# Tuning a minibinder against cowpea syntaxin

The target was Syntaxin 1B/2/3 from Vigna unguiculata.

Target sequence: MDKFFEDVEDVKEDMRSVEMLYRKLQEANEESKTAKAMKEIRARMDKDVELVLKHVKVVKGKLEVLERSNVANRSLPGCGPGSPADRTRTSVVSGLGKKLKDMMAIA

Starting binder: NKPVTKEDIKAAMQKIIDWLSSDDSDEKPLEEAFSELRRNIFEAIANPSTPESIETARFANKALDALIRFARLTSQ

Predicted complex (target, then binder):
């Protein structure tokens, strides 16, 4: 009878050791997956940020072209400073600039 | 060695907004601001473990979403 209970306790100890080893392996596996996921997230983020950088440069260049066009148009008959056409073009460019700033400012 | 804060991310975004509003065509300040923003967002997202760092990570995700939305609108 005492031998039987000793053997049961030995089995219980073995089962606990297996369970602890399984938990340690599961934790190590989850840590490995997390590091890999962060590498992939970083790669995607780098690509998206680089794309945004390129677009910000393009948009500013286009706004500068529109601003120069507005200045040049003020030399046309009926388009001088403060004319209806001039006020319309100026308002459109100003509105675009504000919209772009608002899109970036949420952060 | 210091943790990234929401103020760090906001400051980098503000530099980009300021560049967009400026008459300066020098792209180096813009590129530096984007590099700073990229680093700050990644560090904030990498390993949030406290209530403060979790909130900073949420703010970093909002900044990333704003950048992505901006890119999609300007590419159409």
């Amino acid at each position: 009878m005492d031998k039987f209970f000793e053997d049961v306790e030995d089995v219980k100890e073995d089962m606990r050791s297996v369970e602890m080893l399984y938990r340690k392996l599961q934790e190590a596996n989850e840590e490995s997956k997390t590091a890999k996921a962060m590498k992939e997230i970083r790669a995607r983020m780098d690509k998206d940020v680089e794309l945004v950088l390129k677009h910000v440069k393009v948009v500013k260049g286009k706004l500068e072209v529109l601003e120069r066009s507005n200045v040049a148009n003020r030399s046309l008959p009926g388009c001088g400073p403060g004319s209806p056409a001039d006020r319309t073009r100026t308002s459109v460019v100003s509105g675009l600039g504000k919209k772009l700033k608002d899109m970036m400012a949420i952060a | 060695n210091k943790p990234v804060t929401k103020e760090d991310i906001k400051a980098a975004m503000q530099k980009i907004i300021d560049w967009l509003s400026s008459d300066d065509s020098d792209e180096k300040p813009l590129e530096e601001a984007f590099s700073e923003l990229r680093r700050n967002i990644f560090e904030a997202i990498a390993n949030p473990s406290t209530p403060e760092s979790i909130e900073t990570a949420r703010f970093a995700n909002k900044a990333l979403d704003a950048l992505i939305r901006f890119a999609r609108l300007t590419s159409q």

All structures and binding effects here were computed rather than measured, and could be mistaken.

## The edges of the interface

The first variant changed the binder from R to Q at position 38 and T to V at 74. R38, on helix 2, had touched target V49 and formed salt bridges with D46 and E50; T74 had no steady partner. Predicted affinity was essentially unchanged. Q38 hydrogen-bonded to target D46 and V74 grazed target L96, perhaps offsetting the lost bridges. The starting design remained the template.

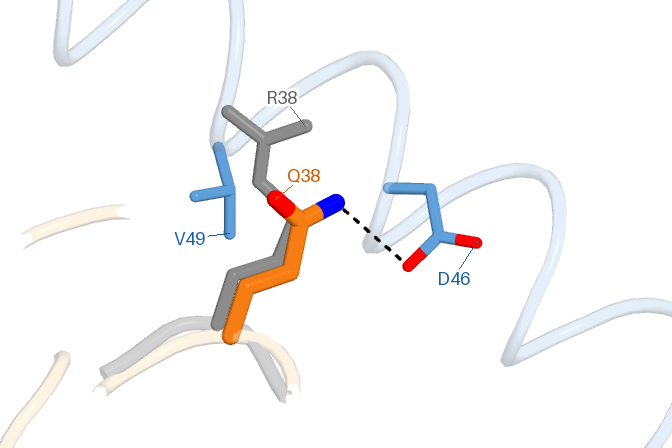
R to Q at 38 beside target D46 and V49, with the old side chain gray, the new one orange and target residues blue. Throughout, dashed lines are the polar contacts of just the one model drawn; only those that persist from model to model count as bonds in the text.

Next came P to A at loop position 48, which had no lasting contact, and F to L at 59, on helix 3, which had brushed target A107. This variant was predicted to bind much more tightly and became the template. The binder shifted: its L59 and M13 met target I106, and its S25 hydrogen-bonded to target E64. A48 still made no steady contact, but removing proline may have relaxed the loop.

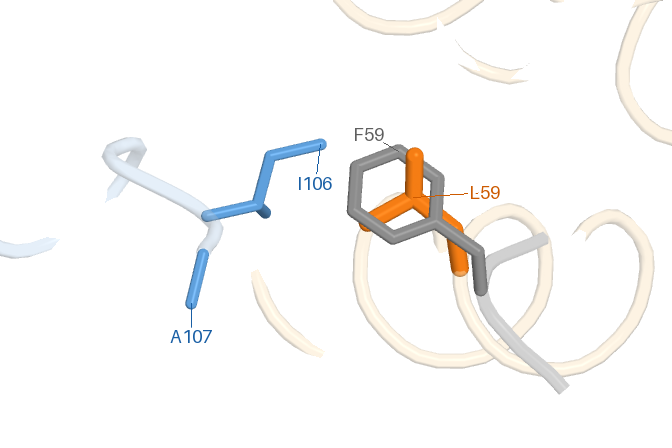
F to L at 59 near target I106 and A107.

## The middle of the interface

Helix 3 then took L to K at position 67, I to T at 68 and F to N at 70. L67 had rested on target V52, I68 on D48, and F70 on V56, V59, L100, M103 and M104. Predicted affinity decreased sharply, leaving no reliable model of the complex. Polar groups probably suited this largely greasy surface poorly.

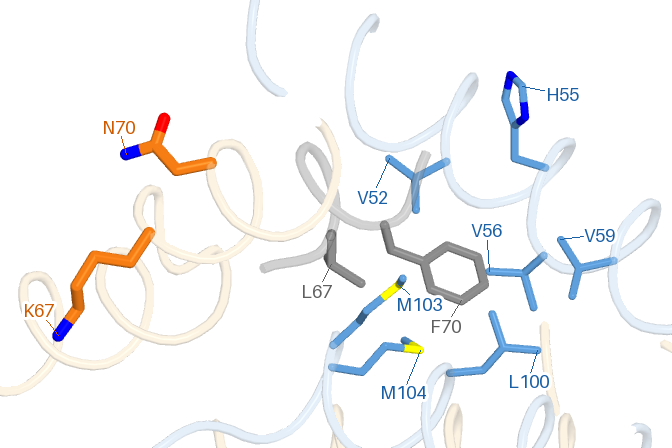
F to N at 70 and L to K at 67 by target V52, V56 and M104.

L to F at position 30 was paired with A to E at 71. L30 had lain against target L53, V56 and K57, and A71 against V52 and H55. The pair was predicted to bind far more weakly, with no dependable pose. The ring may have been too bulky, or the glutamate repelled by target D48.

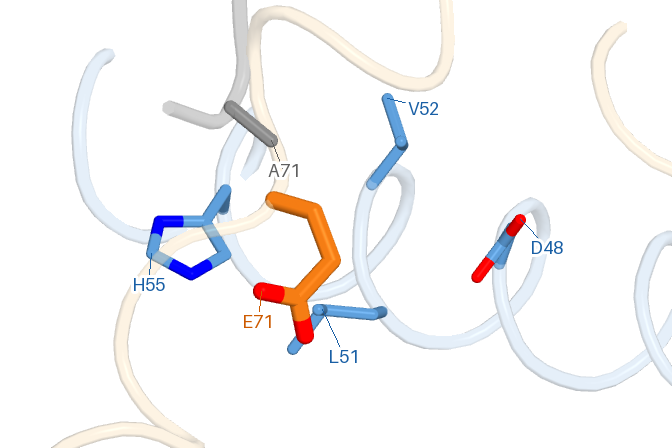
A to E at 71 near target D48, V52 and H55.

Another variant combined W to E at position 19, which had touched target V56 and K60, with F to Y at 70, in its hydrophobic cluster. Predicted affinity decreased steeply, and the placement became uncertain. Losing the indole or burying a hydroxyl could each have been costly.

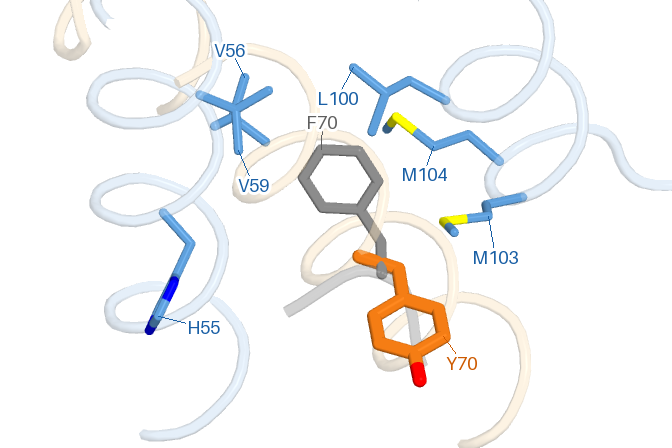
F to Y at 70 among target V56, V59, L100 and M104.

## Along helix 2

F to I at position 34 and F to R at 42 came with A to N at 71. F34 had covered target V49, V52, L53 and V56; F42 had met M38, R42 and M45; A71 had touched V52 and H55. The result was predicted to bind much more weakly and could not be placed confidently. Two broad packing surfaces were gone, and the new arginine may have repelled the target's R42.

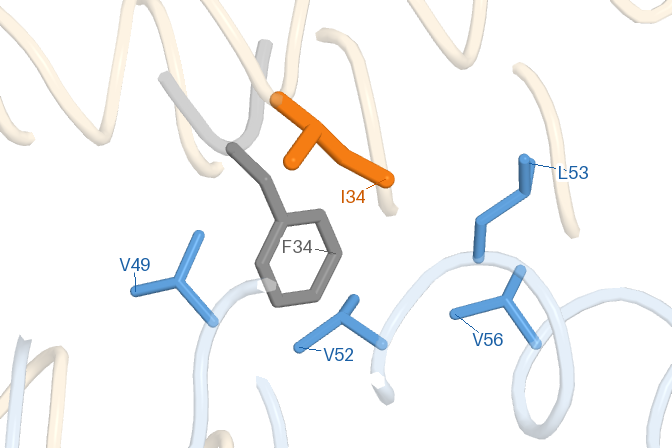
F to I at 34 against target V49, V52, L53 and V56.

F to N at position 42 was then tried with A to V at 46, which had only skimmed target M38. A large decrease in predicted affinity followed, without a credible pose. Asparagine presumably could not cover the target methionines as F42 had, though valine may also have crowded the site.

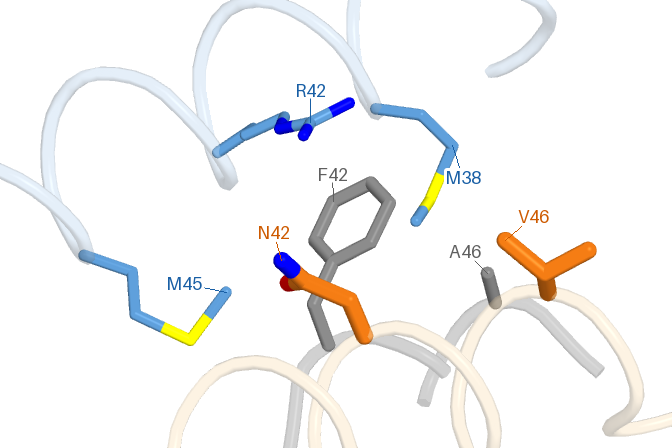
F to N at 42 and A to V at 46 beside target M38, R42 and M45.

## Helix 3 and its neighbours

The next substitutions were E to S at position 31, L to V at 67 and L to E at 73. E31 had formed a salt bridge with target K57, L67 had touched V52, and L73 had touched M103. Predicted affinity decreased greatly, and no trustworthy pose emerged. The shorter serine and valine may have fallen short of their partners.

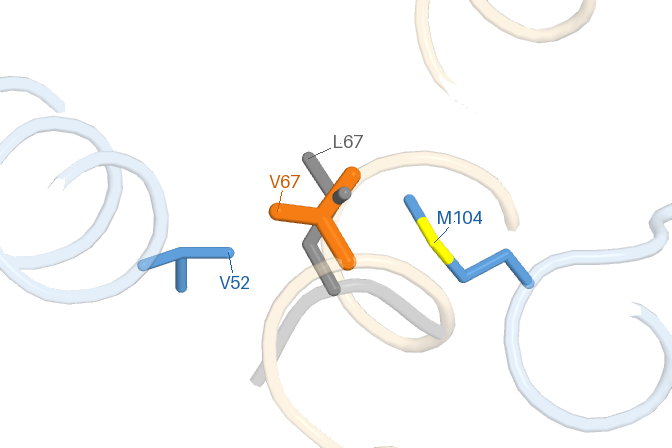
L to V at 67 near target V52 and M104.

L to F at position 59, A to S at 66 and L to N at 73 altered residues that had packed on target I106, M104 and M103, respectively. This variant was predicted to bind more weakly. F59 kept I106, and S66 hydrogen-bonded to the target's M104 backbone, but N73 merely brushed target K99. The binder shifted and lost contacts with target V52, H55 and V59, which likely outweighed the new bond.

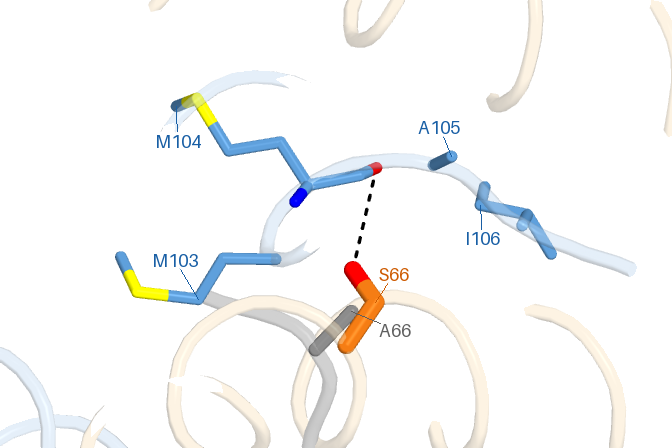
A to S at 66 alongside target M103 to I106.

S to K at position 21, which had grazed target K101, accompanied L to N at 67, the partner of target V52. Predicted affinity decreased heavily, with no convincing pose. Like charges may have clashed, or the amide may have been a poor neighbour for valine.

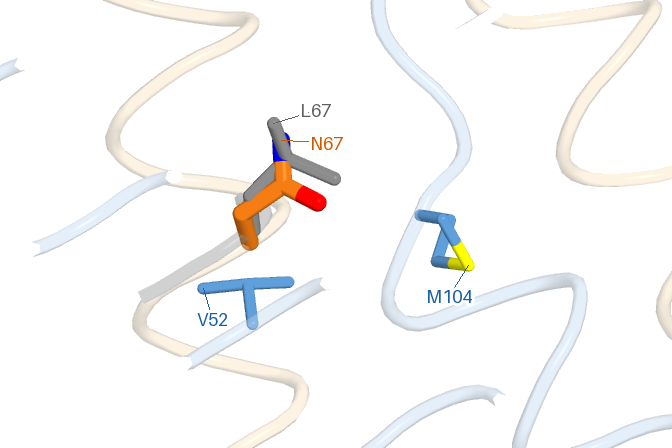
L to N at 67 near target V52 and M104.

Position 67, opposite target V52, next went from L to D, together with Q to N at 76, which had no steady contact. The variant was predicted to bind far more weakly, and its pose was unresolved. Burying aspartate's charge seemed the likelier cause.

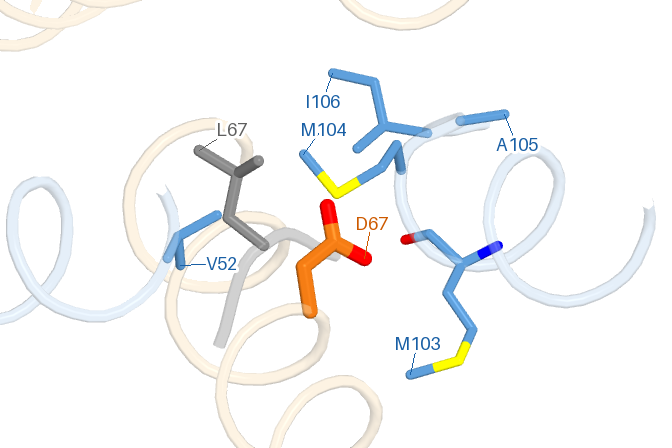
L to D at 67 near target V52, M103 and M104.

## Helix 1 and the hydrophobic core

Helix 1 received I to W at position 16 and L to Y at 20, which had leaned on target M104 and K60, respectively. Predicted affinity decreased drastically, and no pose was reliable. The larger rings may not have fitted.

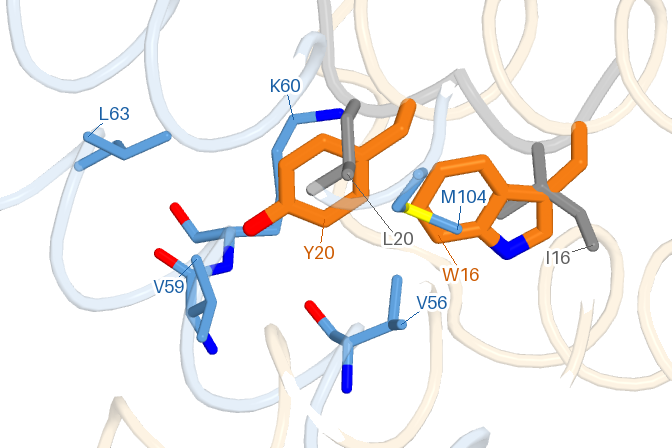
I to W at 16 and L to Y at 20 near target K60, L63 and M104.

L to F at position 67 and F to I at 70 moved the aromatic ring from the cluster around target V56 and M104 to the site facing V52. This was predicted to bind much more weakly, with no settled placement. Both residues stayed hydrophobic, suggesting that shape mattered too.

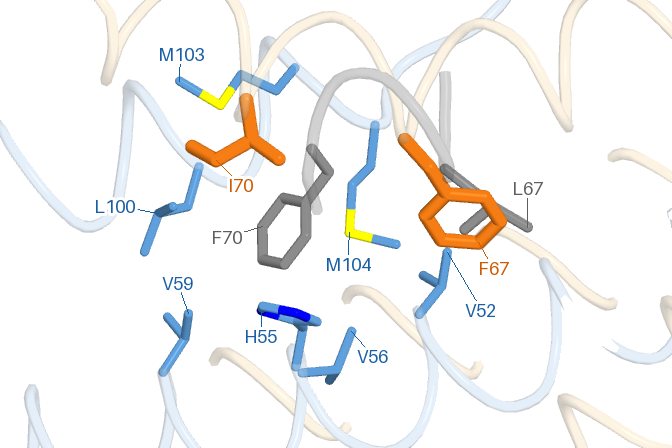
L to F at 67 and F to I at 70 by target V52, V56 and M104.

L to I at position 20, S to Y at 21 and F to M at 34 followed. L20 had touched target K60, S21 had skimmed K101, and F34 had spanned V49, V52, L53 and V56. Predicted affinity decreased markedly, leaving the pose in doubt. Methionine may have filled the space less well than the ring, though the helix 1 substitutions could share the blame.

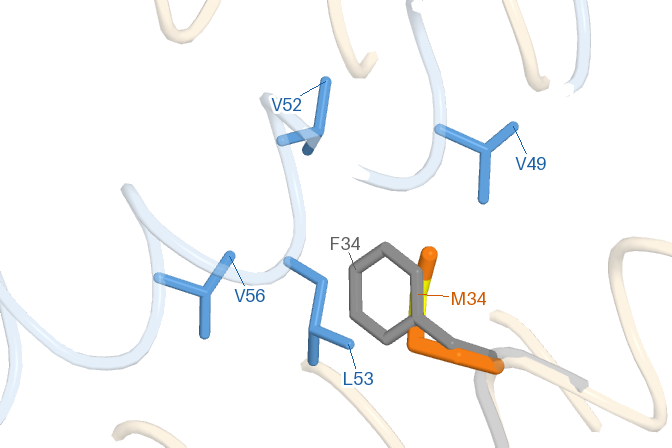
F to M at 34 against target V49, V52, L53 and V56.

## The rim around target H55 and A105

A to R at position 71, which had touched target V52 and H55, was combined with L to N at 73, beside target M103. Predicted affinity increased, and this variant became the template. In a shifted pose, R71 kept both contacts and added target L51, while N73 still touched M103. Arginine's long aliphatic stem plausibly provided the extra packing, although its effect was not isolated.

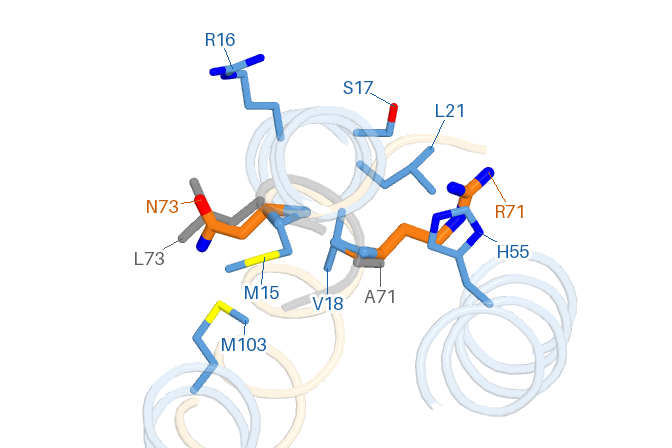
A to R at 71 and L to N at 73 with target H55 and M103.

D to K at loop position 23 came with L to F at 59 and A to S at 66. D23 had grazed target K60, L59 had packed on I106, and A66 had brushed M103 through I106. The variant was predicted to bind more tightly, and all three were kept. K23 had no steady partner, F59 retained target I106, and S66 hydrogen-bonded to the target's A105 backbone. As the binder shifted, its L20 met target K60 and L63, and its S25 regained target E64. F59, S66 and N73 had lowered predicted affinity earlier, so their effect apparently depended on R71, K23 or both.

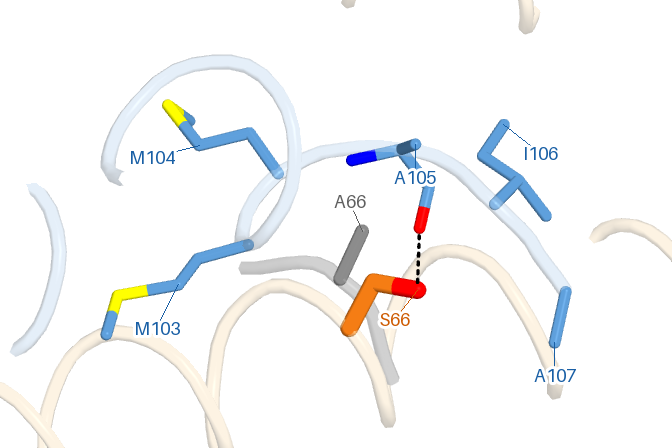
A to S at 66 alongside target M103 to A107.

## The whole interface

That last variant was the best overall, predicted to bind much more tightly than the start. It carried K23, A48, S66, R71 and N73, with position 59 back to F.

Final binder: NKPVTKEDIKAAMQKIIDWLSSKDSDEKPLEEAFSELRRNIFEAIANASTPESIETARFANKALDSLIRFRRNTSQ

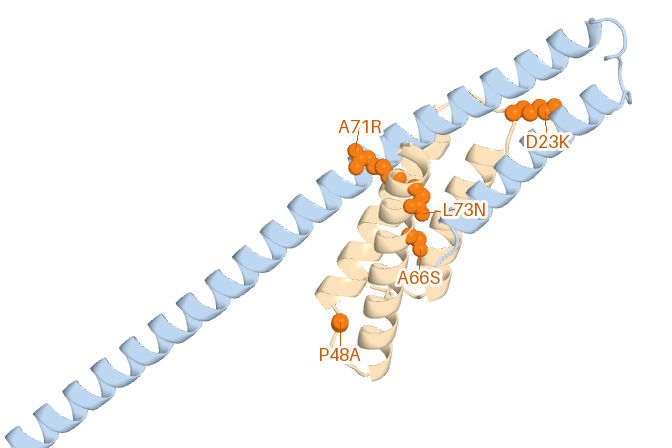
The final complex, target pale blue and binder pale orange, with side chains that differ from the start as orange spheres.

The predictions favored a closely fitted hydrophobic centre: binder F34 over target V49, V52, L53 and V56, F70 among V56, V59, L100, M103 and M104, L67 on V52, and F42 by M38 and M45. Binder I16, W19, L20 and L30 extended that surface, and either L or F at 59 covered target I106.

At the rim, the models favored acidic binder residues at 27 and 31 for target K57, serines at 22, 25 and 66 for hydrogen bonds, and a long arginine at 71. Binder position 38 tolerated R or Q.

They disfavored charge, polarity or altered shape in the centre: every variant changing binder position 34, 42, 67 or 70 was predicted to bind far more weakly. Since substitutions always came in groups, each position's share remains an inference.